The starting design is a 92-residue minibinder that lays two helices across a largely helical patch of the cell division protein ZapA from Micromonospora.

Target sequence: MATFHQQHQTVQYQVNGETVHVNEGSRHLVEKIDELIAQVGRAENADELVPVVDCLEQARAASAGGDQGRAVTMLRRAAEVAAPVAAVMTSITAVVQGFQ

Starting design: SEEELEEELEELERELRNAERQLARAKQDLADARRAFLRAERKFEASGSPSAAKAMERWLRKMRFFFYMMGRYRDRIREVEALIERLEERLR

A model of the two together, with the target as the first chain:
């Protein structure tokens, strides 16, 4: 069974009998990246932020596949690309800092 | 020949106009999806409704799709513009 109570990273081994290894950190990061993409989508100039979303999508895919190092790398690149839009850059940076 | 180069340039210019129209359509679709997302978000904030939350997720996925398509069209536009520039240099 792939699920149990809250699925925290300190969860007991009984939930790992199958191949499902969804840890809390990985799911939280994917959810935070979705919130960042929504934040970009809310912007009136969202069409100018396509390169930021491209980096966020790569980070999301890496996190979903369990590659947290690459996910952080892509988030840092997203923040660099987002620098002209300070609010988006700040939000991405906060996710990176909170995850580490 | 010069005639062949001019025909190729006209074809590339048609491809550029097509890609620009596709980008503009995707931009409008993104704006429509954005408005729908914001409406669902307001409903969710007011009520906590599970159906509003599902609508938010659906519209977020649509915005993600249109972001992706815009990226593809922007790349195509840059590619076609570079080809046109090279052909124009050969025609001088």
């Amino acid at each position: 069974m792939a699920t149990f109570h809250q699925q925290h990273q300190t969860v007991q081994y009984q939930v790992n009998g199958e191949t499902v290894h969804v840890n809390e950190g990985s799911r939280h990061l994917v959810e935070k990246i979705d919130e960042l993409i929504a934040q970009v989508g809310r912007a009136e100039n969202a069409d100018e932020l396509v390169p930021v979303v491209d980096c966020l999508e790569q980070a999301r895919a890496a996190s979903a596949g369990g590659d947290q190092g690459r996910a952080v790398t892509m988030l840092r690149r997203a923040a660099e690309v987002a620098a002209p839009v300070a609010a988006v850059m700040t939000s991405i940076t906060a996710v990176v800092q909170g995850f580490q | 020949s010069e005639e062949e180069l001019e025909e190729e340039l006209e074809e590339l210019e048609r491809e550029l106009r097509n890609a620009e129209r596709q980008l503009a359509r995707a931009k409008q679709d993104l704006a429509d999806a954005r408005r729908a997302f914001l409406r669902a978000e307001r409903k969710f904030e007011a009520s906590g409704s599970p159906s509003a939350a599902k609508a938010m997720e659906r519209w977020l996925r649509k915005m993600r799709f249109f972001f992706y398509m815009m990226g593809r069209y922007r790349d195509r536009i840059r590619e076609v513009e570079a080809l046109i520039e090279r052909l124009e240099e050969r025609l001088r």

On the binder's first helix, Lys27 and Glu41 form salt bridges with target Asp47 and Arg42, respectively, and Arg34 hydrogen-bonds to the backbone of target Arg42. On its second helix, Leu60, Met63, Phe67 and Met70 cover a mostly nonpolar surface, while Arg64 pairs with target Glu57. All structures here are predicted, and the binding outcomes are computed from them rather than measured. Each mutant derives from the best design so far, called the parent sequence. Residues belong to the binder unless marked as the target's.

Lys27Met/Leu30Ser/Glu41Leu replaces both salt-bridging residues of the first helix and a leucine resting on target Ala46. With these mutations made, the parent sequence is predicted to remain by far the better binder. The mutant cannot be placed reliably, plausibly because two charge pairs and a nonpolar contact go at once.

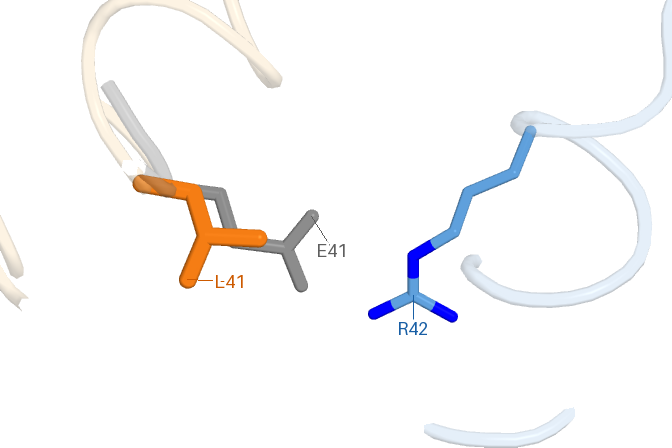
Glu41Leu is overlaid on the parent pose beside target Arg42, with the old side chain gray, the new one orange and target residues blue. These views use one predicted model apiece and draw its polar contacts as dashes; the text counts only contacts that most of the models share.

Lys27Asn/Arg34His/Glu41Leu alters the same salt bridges, along with the arginine lying against target Gly41, Arg42 and Glu44. The expected effect on affinity is strongly detrimental. No dependable binding mode emerges. Histidine may be too short to reach the target backbone, although the missing charge pairs could suffice.

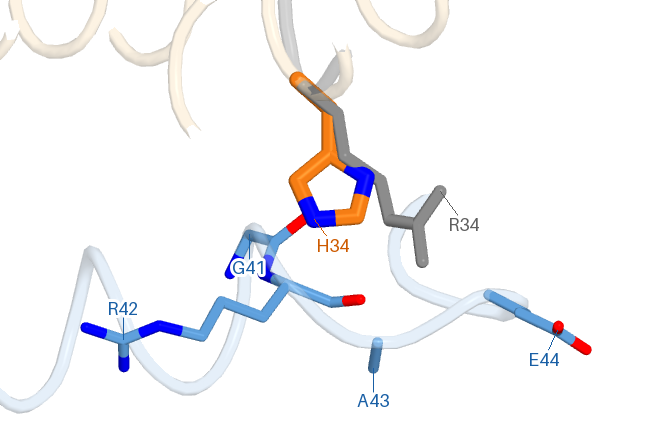
Arg34His is overlaid near target Gly41, Arg42, Ala43 and Glu44.

Glu41Lys/Arg64Leu changes the partners of target Arg42 and Glu57. For predicted binding, the pair is highly detrimental. The binder's position becomes uncertain, perhaps because lysine faces a like charge and leucine cannot pair with glutamate.

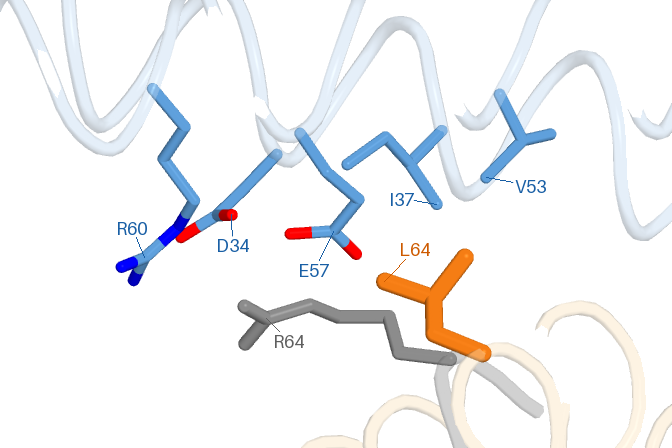
Arg64Leu is overlaid near target Ile37, Glu57 and Arg60.

Arg64Phe/Arg74Glu replaces two second-helix arginines, one contacting target Ile37, Glu57 and Arg60, the other target Val50 and Pro51. If both go ahead, the parent sequence is expected to bind far better than the mutant. No convincing complex results. Losing the salt bridge probably hurts, as may adding an acid near target Asp47.

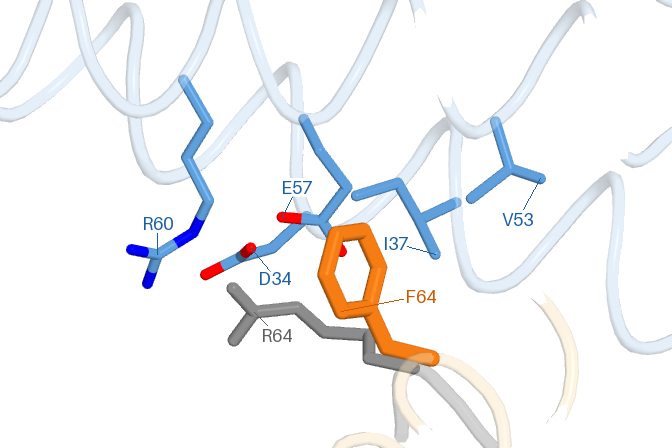
Arg64Phe is superimposed beside target Ile37, Glu57 and Arg60.

Arg34Ala/Phe67Tyr changes the arginine bonded to the target backbone and the ring seated among target Val40, Gly41, Ala46, Val50 and Val53. The modelled effect on affinity is a large loss. Placement is unreliable, and either the missing hydrogen bond or a hydroxyl in nonpolar surroundings could be responsible.

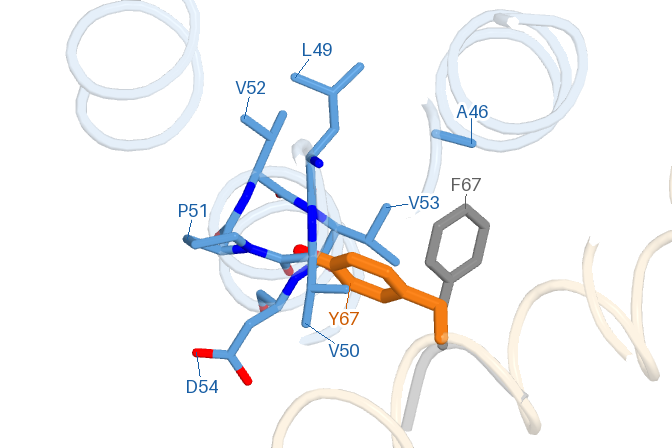
Phe67Tyr is overlaid among target Ala46, Val50 and Val53.

Ala53Lys/Val80Ala alters two second-helix residues with no consistent target contact. For predicted binding, the pair is beneficial, and the mutant becomes the parent sequence. Neither new residue engages ZapA. Glu41 now lies against target Arg42 and Arg34 leaves target Gly41, but these shifts do not clearly explain the gain.

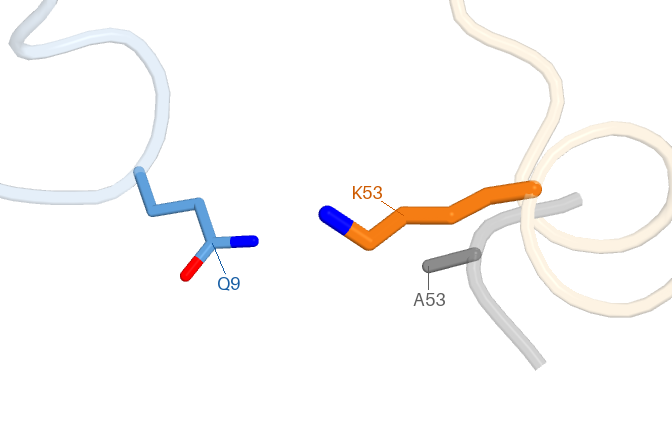
Ala53Lys is shown with target Gln9.

Arg34Trp/Gly71Tyr replaces the arginine, now bonded to the backbone of target Arg42 and Ala43, and a glycine that grazes target Val50. With these changes, the parent sequence is predicted to stay well ahead as a binder. The mutant finds no settled position, suggesting that the bulky rings crowd the interface or that the backbone bonds are missed.

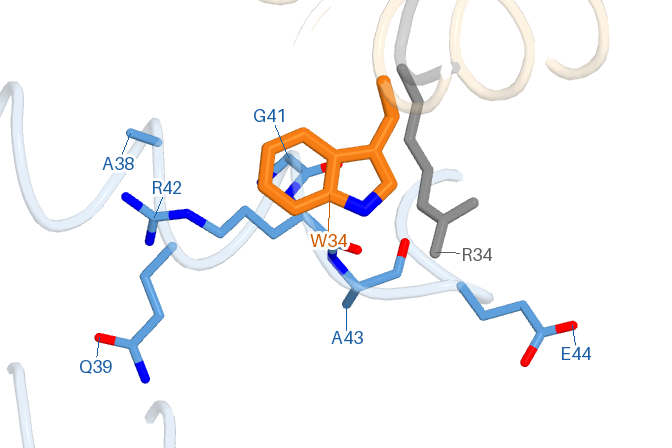
Arg34Trp is overlaid near target Arg42, Ala43 and Glu44.

Arg25Lys/Arg58Tyr/Met70Ile changes two arginines without stable target contacts and a methionine touching target Asp47 and Val50. The expected effect on affinity is beneficial, and all three mutations are carried forward. Ile70 keeps only target Val50, from which Phe67 and Arg74 withdraw. Arg34, Phe37 and Leu60 gain contact with target Gly41, Ala38 and Asp34, respectively, while Glu41 keeps just its salt bridge. The compact isoleucine may let the helices seat better, but its contribution is not isolated.

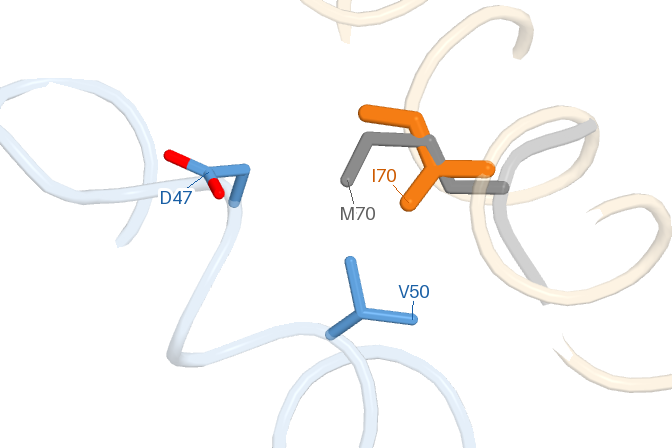
Met70Ile is shown with target Asp47 and Val50.

Arg64Lys/Ile70Asn alters the partner of target Glu57 and the isoleucine on target Val50. For computed binding, the combination is strongly detrimental. Lys64 pairs with target Asp34 instead, and Asn70 still meets target Val50, while Lys27 and Leu30 lose target Asp47 and Ala46. Lysine may lack the necessary reach, or a polar amide may suit the valine poorly.

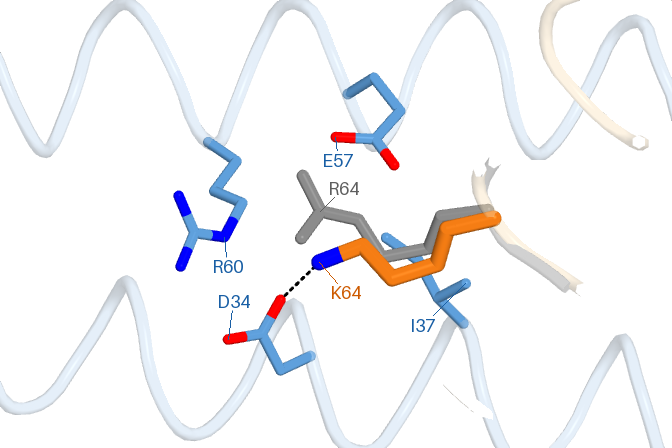
Arg64Lys is shown with target Asp34, Ile37, Glu57 and Arg60.

Leu60Phe enlarges a second-helix residue lying on target Asp34, Ile37 and Ala38. If it goes ahead, the parent sequence is predicted to be outperformed, so the mutant takes its place. Phe60 touches the same residues, and its broad ring probably covers this stretch of helix more fully. Phe67 regains target Val50, while Phe37 loses target Ala38 and Arg64 loses target Ile37.

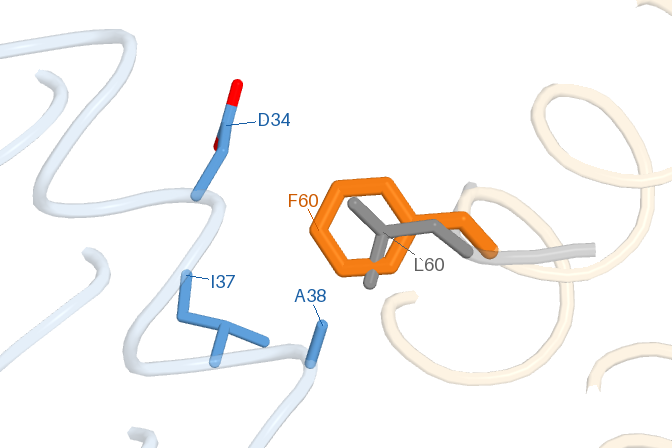
Leu60Phe is shown against target Asp34, Ile37 and Ala38.

Phe37Tyr/Arg64Tyr changes a ring resting on target Arg42 and the arginine paired with target Glu57. The predicted effect on affinity is severely detrimental. The resulting arrangement is too uncertain to read, but tyrosine's inability to form the salt bridge is a likely contributor.

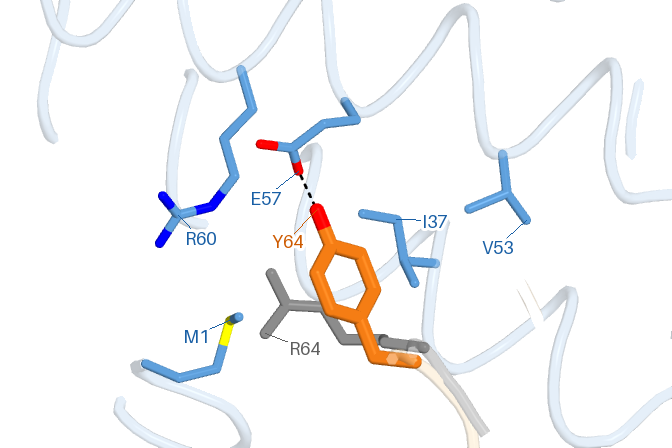
Arg64Tyr is shown near target Ile37, Glu57 and Arg60.

Glu41Tyr/Phe67Ile/Ile70Arg replaces the partner of target Arg42, the ring in the nonpolar patch and the isoleucine on target Val50. For modelled binding, the set is very damaging. No trustworthy pose remains. A lost charge pair, reduced nonpolar coverage and a charge beside valine could each contribute.

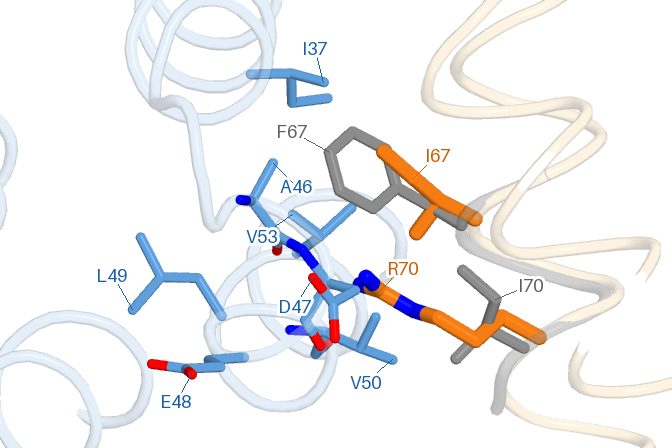
Phe67Ile/Ile70Arg is overlaid near target Ala46, Asp47, Val50 and Val53.

Arg64Ile changes only the arginine that pairs with target Glu57 and lies beside the like-charged target Arg60. With this mutation, the parent sequence is expected to remain much the better binder. Ile64 merely brushes target Ile37 and Glu57, and Phe67 loses target Val40. The arginine's reach and salt bridge apparently outweigh any nearby repulsion.

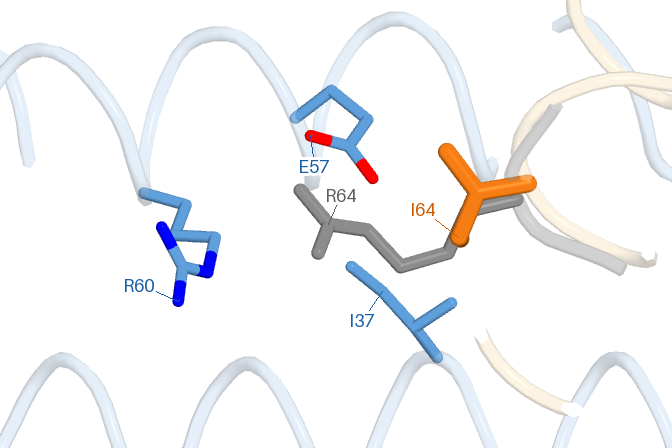
Arg64Ile is shown with target Ile37, Glu57 and Arg60.

Phe65Glu/Arg76Trp alters two second-helix residues that make no lasting contact with ZapA. Essentially no effect on affinity is expected, and the parent sequence is kept. The binder shifts and Arg72 gains a salt bridge to target Asp54, but both new residues stay off the interface, which may explain the tolerance.

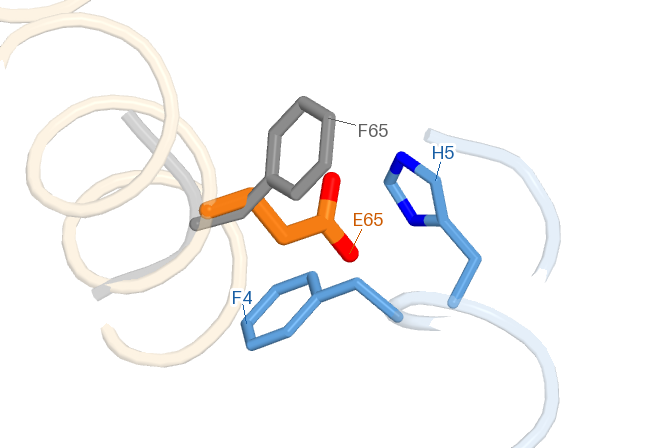
Phe65Glu is shown near target Phe4 and His5, with the parent laid onto the mutant's pose.

Lys27Glu reverses the charge paired with target Asp47. For predicted binding, it is strongly detrimental. The binder no longer docks in a well-defined way, most likely because an attraction has become a repulsion.

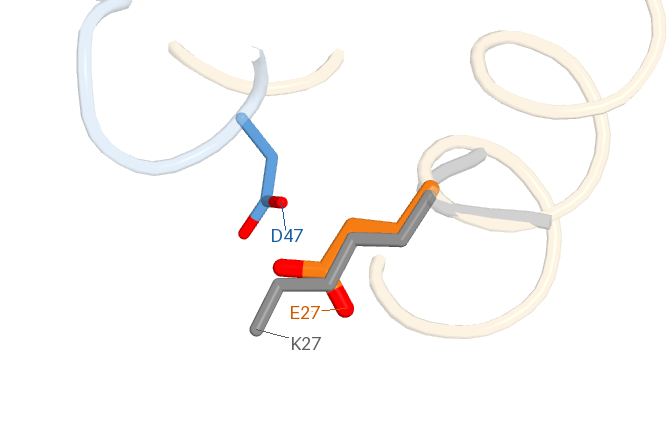
Lys27Glu is overlaid beside target Asp47.

Arg72Lys exchanges a residue with no regular target partner in the parent sequence. If it goes ahead, the parent sequence is predicted to be roughly matched, so the mutation is not adopted. Lys72 also lacks a partner, and a new contact between Phe44 and target His5 brings no evident benefit.

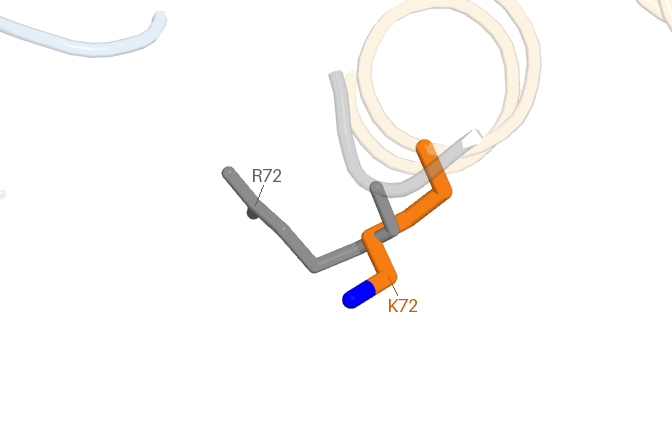
Arg72Lys is shown with no target residue close enough to draw.

Lys27Arg/Phe67Leu/Asp75Gly changes the partner of target Asp47, the ring in the nonpolar patch and an aspartate outside the interface. The computed effect on affinity is detrimental, and the parent sequence stands. Arg27 keeps the salt bridge, but Leu67 reaches only target Ala46 and Val53. Leu30 loses target Ala46, and Arg34 its hydrogen bond to target Ala43. An underfilled patch is a plausible cause, although glycine may also weaken the helix.

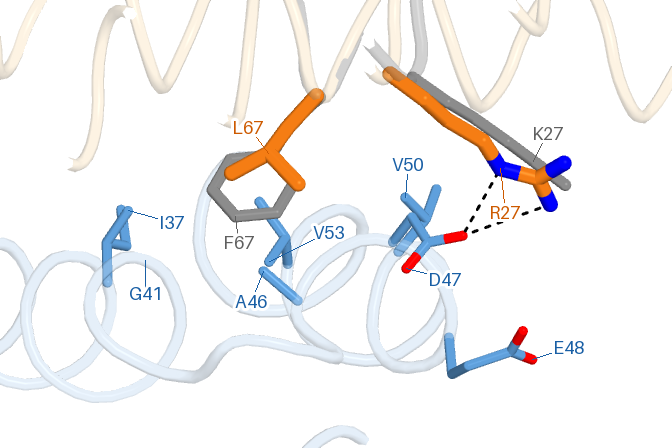
Lys27Arg/Phe67Leu is shown with target Ala46, Asp47, Val50 and Val53.

The best design overall carries Arg25Lys/Ala53Lys/Arg58Tyr/Leu60Phe/Met70Ile/Val80Ala. Its interface is modelled with confidence, and it is predicted to bind far better than the starting design.

Final design: SEEELEEELEELERELRNAERQLAKAKQDLADARRAFLRAERKFEASGSPSAKKAMEYWFRKMRFFFYMIGRYRDRIREAEALIERLEERLR

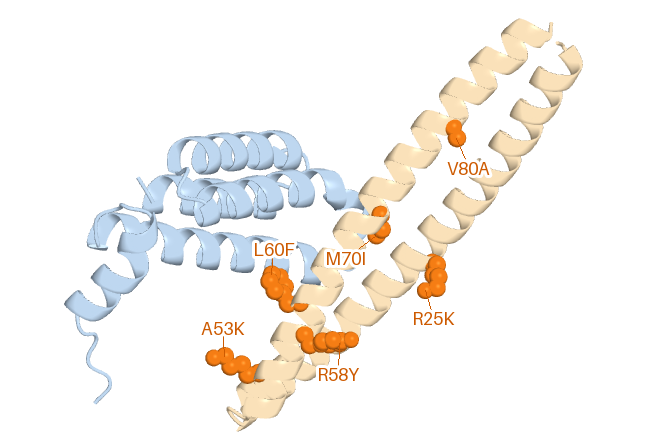
The final complex is shown with the target pale blue, the binder pale orange and side chains that differ from the start as orange spheres.

Against ZapA, the predictions favor a nonpolar core flanked by complementary charges. The core comprises Phe60 over target Ile37 and Ala38, Met63 on target Gly41, Phe67 among target Val40, Ala46, Val50 and Val53, and Ile70 on target Val50. Single mutations support phenylalanine over leucine at position 60, lysine over glutamate at 27 opposite target Asp47, and arginine over isoleucine at 64 opposite target Glu57. Combined mutations suggest, less directly, keeping Phe67, Glu41 for target Arg42, Arg34 for the backbone of target Arg42 and Ala43, and Arg74, which ends up paired with target Asp47. The predictions disfavor reversing these charges, trading them for nonpolar or aromatic groups, and making the core polar or shrinking its rings.